The target is a glycosyltransferase 2-like domain-containing protein.

Target sequence: MPAHHVLICLPTYGEEVHVNFAFSLLDLTHAFTKADVTYELLHVASSQIVRARNFFANYFLNNPKFTHLLFLDTDMKFPPESVIKLLAADKPITGVAYPFRRFNLDRTIASDDTGLSMRDWLEKHADYTFAPIVNADGDIDFRNGFAEARHIGTGVFLAQREAFEVTQPFTECYSPPKQYESMIPSGKFYGFFETIEEDGVYLGEDVSFCLRARQAGLSIWALIDQTVVHYGASEVSGKYLRAMQLSGKVSS

Starting nanobody, numbered sequentially along the chain: EVQLAESGGGLVEPGGSLRLSCAASGRISNINSMGWGRQAPGKQRELVATIYINGVTHYVDSVKGRFTISRDNAKNTVYLQMNSLKPEDTAVYYCNARNMVSRRGVTESWGQGTQVTVSS

Predicted starting complex, target first:
């Protein structure tokens, strides 16, 4: 394999990571060493995710030693083999499909769901962070676990240098934010993750990048056969009387 | 508007070569990329080769190593050199140009197409 040098980009809100993310990252660095993949870690604590992702992309461009940029969200547990598979796919833009950490709990249980365990039901009905390209029958075509997508999330996201070089002509160019000037010596700060307005609707930064890349002529591929745990807070609320009513208990 | 005129299609035996040309005219000052798409019968049109204003080129896997895109800036013309042609390359080939519209994405222009047929 040609030499791979990966910039691992960790955006954080509160300078915190989930403990199982830390284990996943350790396992990934071990897997990289075994595969003769070199890497460097770069962390930014920022409440402005668009600015952080643009900084990472522009830092990457200013450091030609890196062959790949890897985004990892710090609230996940992921298999290190998933990232090795993304590298091996040798495509400009790939990522792992993973569930959002919220469910629509008002959803009615359908008749074809009544035999499912709660775990299987949640997996079936989660919203996932990818928008597949479907065939004429409305089905997803996939090969070796990969499906073509209109966009993917950035929780486990790998881009080759080519992805940014091809996309760059379709970005606005700014001066770097003052705090990053020394790390962006070109003096040019391209808006790779800047939001695009589509029919009056602002798209998310991940969707905007993917749309821009596809319009530049690149295809996007999601690995859809991997388990990723997406950690988040949840609520459990209840009124005991209501619980008794739902269970058929009327008084006691 | 950008106007695109293709030429150079034809019939060729497997293993042969063709060179497609596309001349751009009209509002050419804002073109961010030019390229070639193809559409085989019963299939969707796909871009196969692109050259960007920054000099980068991109190819789909099925044509890498066989097709070469180039640009003559003096003539506002792009060329597609197609070598080692296969029957699977049979399609109508369309010239493509793309312009960025700030914060609104990309607009596309397509030519009328030129037929390439690789006899089986």
């Amino acid at each position: 394999m040609p030499a791979h040098h990966v910039l691992i980009c960790l955006p954080t809100y509160g300078e915190e990571v989930h403990v199982n993310f830390a284990f996943s990252l350790l396992d990934l660095t071990h897997a990289f060493t075994k595969a003769d993949v070199t890497y460097e870690l770069l962390h930014v604590a920022s409440s402005q995710i668009v600015r952080a992702r643009n900084f990472f992309a522009n830092y990457f461009l200013n450091n030609p030693k890196f062959t790949h940029l890897l985004f990892l969200d710090t609230d996940m547990k992921f298999p290190p083999e998933s990232v090795i598979k993304l590298l091996a796919a040798d495509k400009p833009i790939t990522g792992v499909a993973y569930p959002f950490r919220r469910f629509n709990l008002d959803r009615t249980i359908a008749s074809d769901d009544t035999g499912l365990s709660m775990r299987d039901w949640l997996e079936k009905h989660a919203d996932y962070t990818f928008a597949p390209i479907v065939n004429a029958d409305g089905d997803i075509d996939f090969r070796n676990g990969f499906a073509e997508a209109r966009h993917i999330g950035t929780g486990v996201f790998l881009a080759q240098r080519e992805a940014f070089e091809v996309t760059q002509p379709f970005t606005e160019c700014y001066s770097p934010p003052k705090q990053y000037e020394s790390m962006i010596p070109s003096g040019k700060f391209y808006g790779f993750f800047e939001t695009i307005e589509e029919d009056g609707v602002y798209l998310g930064e991940d969707v905007s990048f993917c749309l821009r890349a596809r319009q530049a002529g690149l295809s996007i591929w999601a690995l859809i056969d991997q388990t990723v745990v997406h950690y988040g807070a949840s609520e459990v609320s209840g009124k005991y009387l209501r619980a008794m009513q739902l269970s058929g208990k009327v008084s006691s | 508007e950008v106007q695109l005129a293709e030429s150079g299609g034809g019939l060729v035996e497997p293993g042969g070569s063709l060179r497609l040309s596309c001349a751009a005219s009209g509002r050419i000052s804002n073109i961010n990329s030019m390229g070639w798409g193809r559409q085989a019968p019963g299939k969707q049109r796909e871009l196969v080769a692109t050259i960007y204003i920054n000099g980068v080129t991109h190819y789909v896997d099925s044509v890498k190593g066989r097709f070469t895109i180039s640009r003559d800036n003096a003539k506002n013309t792009v060329y597609l050199q197609m070598n080692s042609l296969k029957p699977e390359d049979t399609a109508v080939y369309y010239c493509n140009a793309r312009n960025m519209v700030s914060r609104r994405g990309v607009t596309e222009s397509w030519g009328q197409g030129t037929q390439v047929t690789v006899s089986s």

The structures and binding effects described here may be plausible, but all were computed and none was measured.

The first trial made R104→T in the binder's CDR3, where the arginine only grazed the target's I196 and E197. Predicted affinity was essentially unchanged, so the starting design remained the template, the best design so far and the basis for the next mutation. The threonine packed against I196, while binder residues R103 and V106 lost backbone hydrogen bonds to the target. The gain and the losses may have cancelled.

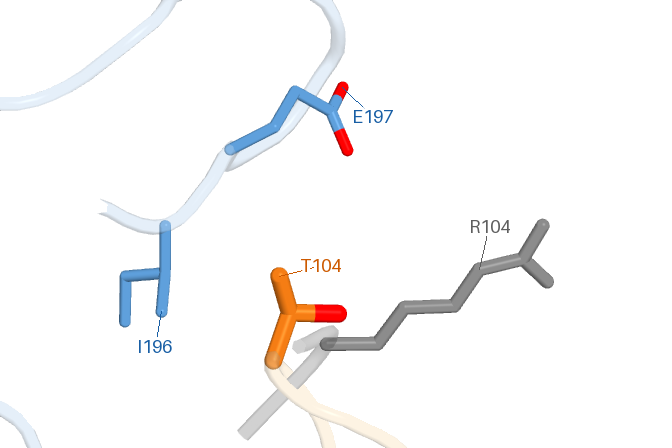
R104→T near target I196 and E197, with the old side chain gray, the new one orange and target residues blue. Each close-up shows one of several predicted models, with close polar atoms joined by dashes; some don't hold up in repeat predictions, and the text doesn't count them.

Trial 2 combined Y52→L in CDR2 with S102→H in CDR3. The tyrosine had rested against the target's V166, F170 and A216 and hydrogen-bonded to the A216 backbone, while the serine had bonded to target E172. This variant was predicted to bind far worse. It could not be placed reliably on the target, and the trial could not separate the two mutations' effects.

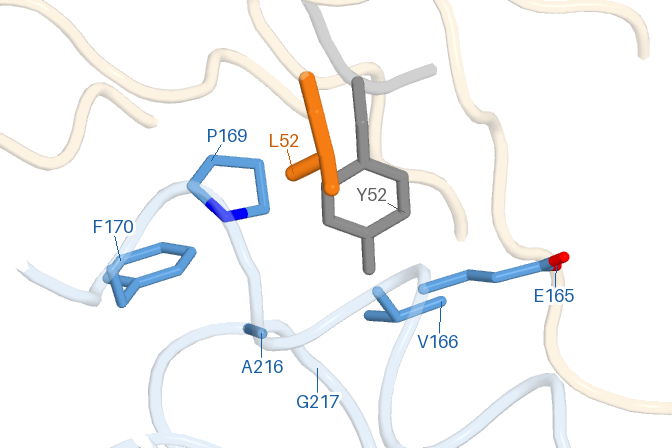
Y52→L among target V166, P169, F170 and A216.

Trial 3 made G105→R in CDR3, where the glycine brushed target I196 and Q215. The variant scored level with the template in predicted binding and was not kept. The arginine only skimmed target R212, and the binder's S102, R103 and V106 lost hydrogen bonds. A long side chain apparently fitted here without finding a useful partner.

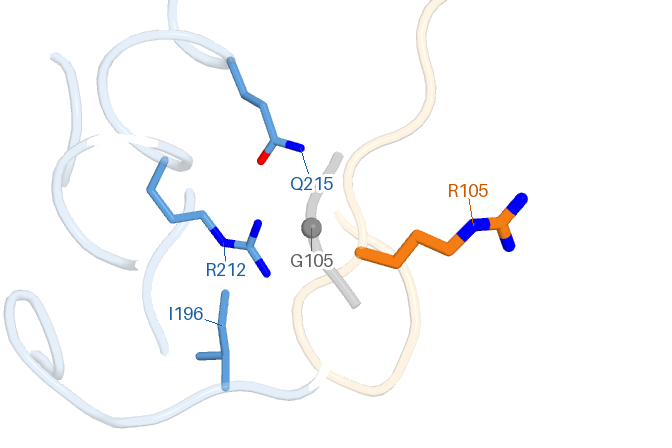
G105→R near target I196, R212 and Q215.

Trial 4 paired S33→H in CDR1 with G105→S. Both original residues met the target only lightly, S33 at F170 and G105 at I196 and Q215. Predicted affinity fell sharply, and no dependable binding geometry emerged. Since position 105 had accepted arginine, crowding by the histidine near F170 was a possible cause, though it was never tested alone.

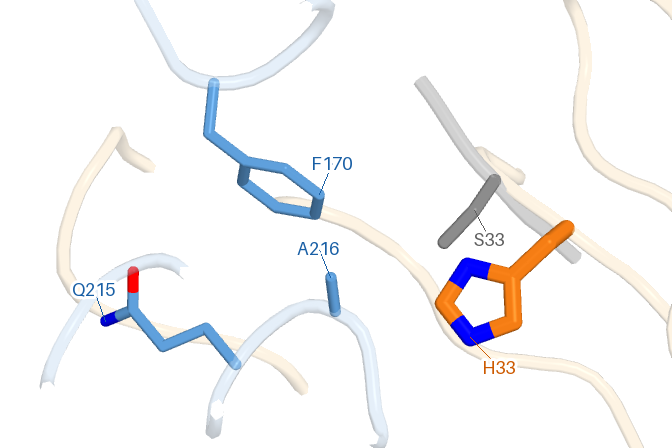
S33→H beside target F170, Q215 and A216.

Trial 5 made Y52→L by itself, removing the tyrosine that lay against target V166, F170 and A216. The result was a much poorer predicted binder, again with an uncertain position on the target. This mutation was therefore enough to account for trial 2. Leucine is hydrophobic, but has neither a flat ring nor a hydroxyl to reach the A216 backbone.

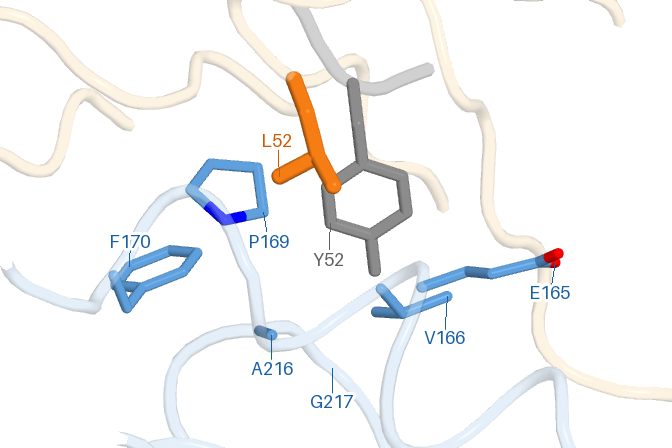
Y52→L with target V166, F170, A216 and their neighbours.

In trial 6, Y52→H put a different ring in the same site between target V166, F170 and A216. It was predicted to bind worse than the template. With no trustworthy placement, its contacts could not be read. Histidine is shorter and more polar than tyrosine, so it probably could not supply the same packing and hydrogen bond together.

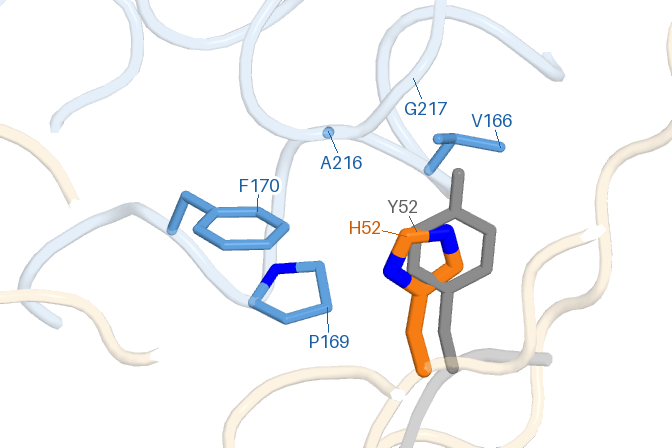
Y52→H among target V166, P169, F170 and A216.

Trial 7 made N32→K in CDR1, where the asparagine hydrogen-bonded to the backbone of target P169 and packed against F170. Predicted affinity rose, and this variant became the template. The lysine lay against both P169 and F170, suggesting that its long hydrocarbon stem suited these nonpolar loop residues. The binder's R103 and R104 also gained packing on target E172 and E197, while H58, R98 and M100 lost some contacts, so the effect may not have been purely local.

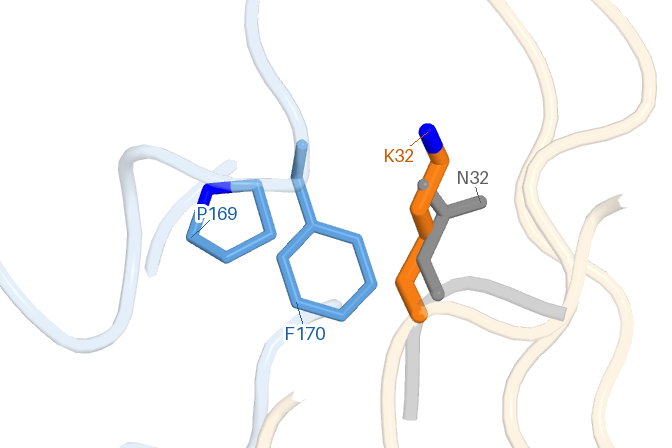
N32→K beside target P169 and F170.

Trial 8 made M100→Q in CDR3, replacing a methionine that leaned on target F170. The variant was a better predicted binder and was carried forward with K32. Glutamine kept the packing and added a hydrogen bond to the F170 backbone. Further along CDR3, S102 and the backbones of R103 and R104 now bonded to target E198. An amide on a side chain of similar length may have anchored the loop in a position that allowed those bonds.

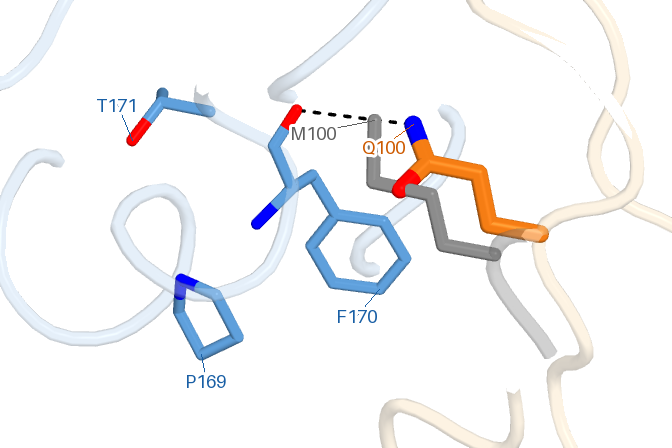
M100→Q near target P169, F170 and T171.

Trial 9 introduced S102→D and G105→S together. The binder's S102 had been hydrogen-bonded to target E198, and G105 had just grazed Q215. The pair scored below the template in predicted binding. The aspartate had no stable contact, and the new serine still only grazed Q215. Binder R103 and R104 lost their backbone bonds to E198, although R104 gained a salt bridge with target E197. Repulsion between the aspartate and E198 was a plausible cause, but neither mutation was isolated.

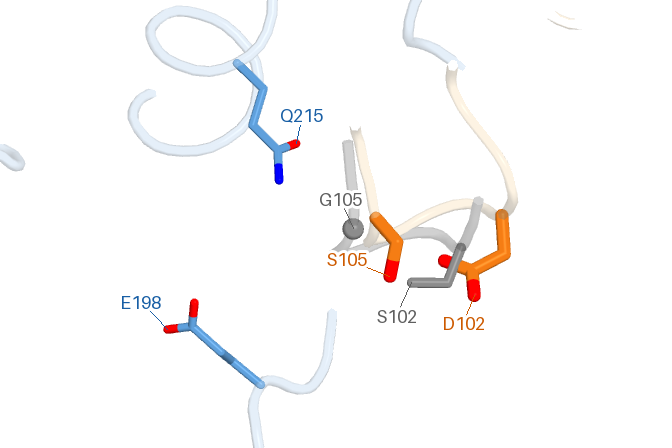
S102→D and G105→S near target E198 and Q215.

Trial 10 joined N54→K in CDR2 with R98→W in CDR3. The asparagine had hydrogen-bonded to target Q168 and the E165 backbone and packed on P169. The arginine had bonded to the backbones of target Q215 and A216 and rested against A216. Predicted affinity dropped steeply, and the binder's placement became unreliable. Either mutation could have broken a closely fitted set of hydrogen bonds, and the bulky tryptophan may also have crowded the site.

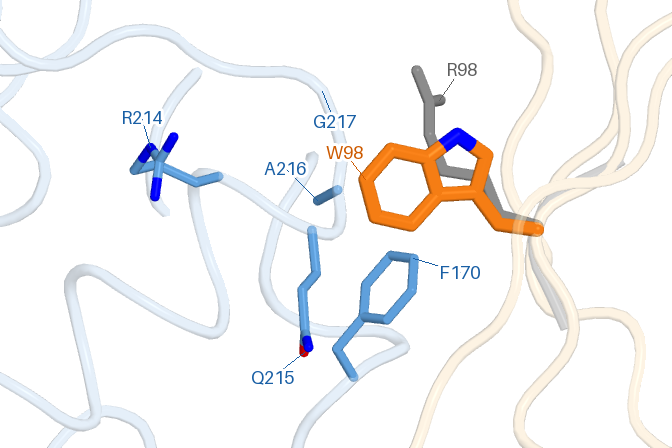
R98→W, laid onto the template's pose, with target F170, Q215 and A216.

Trial 11 returned to Y52→L, now alongside K32 and Q100. In this template the tyrosine touched target P169 as well as V166, F170 and A216, and still bonded to the A216 backbone. The variant was predicted to bind much worse. This time contacts could be read: leucine reached V166 and P169 but neither F170 nor A216. That supported the idea that tyrosine's reach across the site mattered.

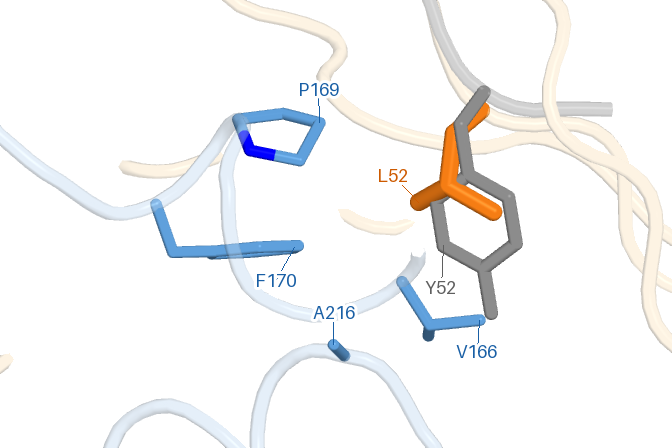
Y52→L with target V166, P169, F170 and A216.

Trial 12 made Q100→I, replacing the glutamine that packed on target F170 and bonded to its backbone. It scored far below the template in predicted binding. Isoleucine still touched F170 but could not make the hydrogen bond, and the bonds from binder residues 102 to 104 to target E198 disappeared. Methionine had lacked these too, which suggested that the amide helped organize CDR3. Isoleucine's branching near the backbone may have added a further cost.

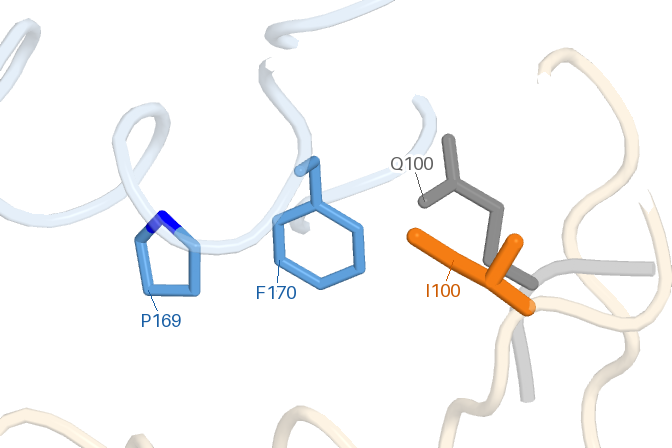
Q100→I beside target P169 and F170.

Trial 13 made Y52→I at the tyrosine spanning target V166, P169, F170 and A216. This was a far poorer predicted binder, with no convincing position on the target. Like leucine and histidine, isoleucine probably could not match tyrosine's combination of a broad ring and a distant hydroxyl.

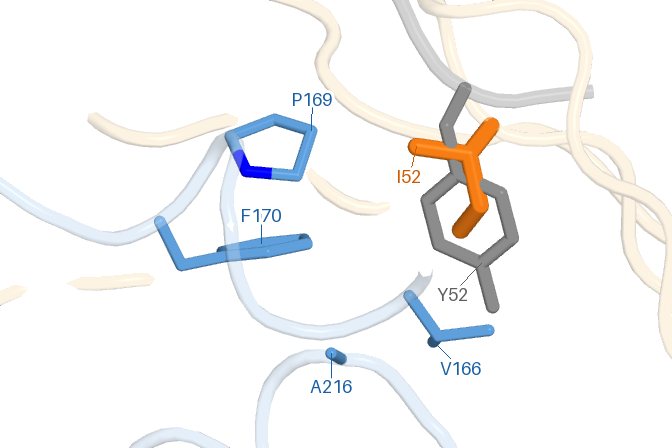
Y52→I among target V166, P169, F170 and A216.

Trial 14 combined H58→R in CDR2 with G105→Y in CDR3. The histidine had hydrogen-bonded to target E162, while the glycine had lain at the edge of Q215. The variant was predicted to bind better and became the template. R58 formed a salt bridge with E162 and packed against it, V166 and L218, whereas Y105 only brushed target E198, D199 and Q215. Binder R103 gained a salt bridge with target E172, and R104 lost its packing on target L203. Arginine's charge and long stem seemed well suited to an acid beside a hydrophobic patch, but the gain could only be credited to the pair.

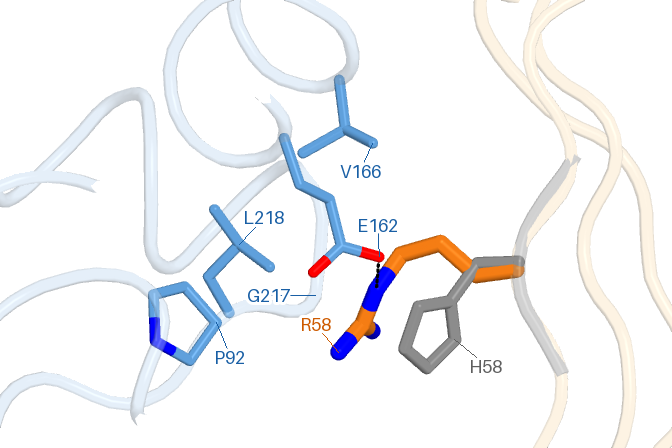
H58→R near target E162, V166 and L218.

Trial 15 made R98→P, replacing the arginine that bonded to the backbones of target Q215 and A216 and packed on A216. Predicted affinity fell, and the mutation was dropped. Proline, which cannot donate hydrogen bonds, made only glancing contact with Q215. Elsewhere, binder K32 lost a bond it had been making to the target's P169 backbone, and R103 and V106 lost packing. The arginine probably helped seat the surrounding loops as well as gripping the target's helix.

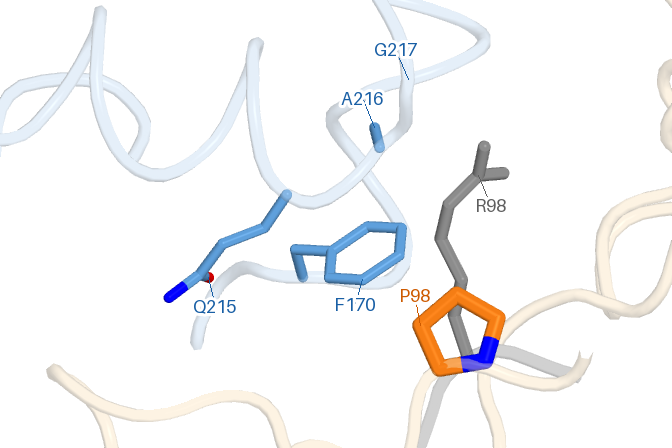
R98→P beside target F170, Q215 and A216.

The best design overall came from trial 14 and carried N32→K, H58→R, M100→Q and G105→Y. It was predicted to bind far better than the starting nanobody, with a confidently modelled interface.

Final sequence: EVQLAESGGGLVEPGGSLRLSCAASGRISNIKSMGWGRQAPGKQRELVATIYINGVTRYVDSVKGRFTISRDNAKNTVYLQMNSLKPEDTAVYYCNARNQVSRRYVTESWGQGTQVTVSS

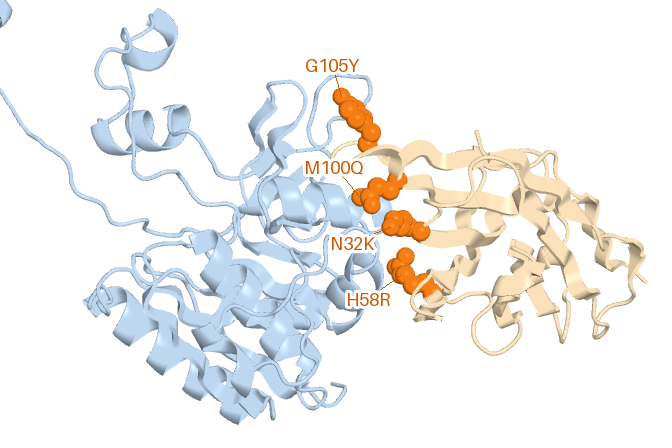
The final complex, with the target pale blue, the binder pale orange and side chains that differ from the start as orange spheres.

The predictions favored a binder that covered the target's V166, P169, F170 and A216 while hydrogen-bonding to the exposed backbone around them. On the binder, that meant tyrosine at 52, a long lysine at 32, glutamine at 100 and arginine at 98. N54 and V106 also contacted this region, though neither was tested alone. The target's surrounding acids suited positive charges and hydrogen-bond donors on the binder: R58 for E162, R103 for E172 and E194, and S102 and the CDR3 backbone for E198. Binder positions 104 and 105 appeared more tolerant.

The predictions argued against leucine, isoleucine or histidine at binder position 52, a nonpolar side chain at 100 and proline at 98. Less certainly, because they were tested only in pairs, they also disfavored aspartate at 102, histidine at 33, and lysine at 54 together with tryptophan at 98.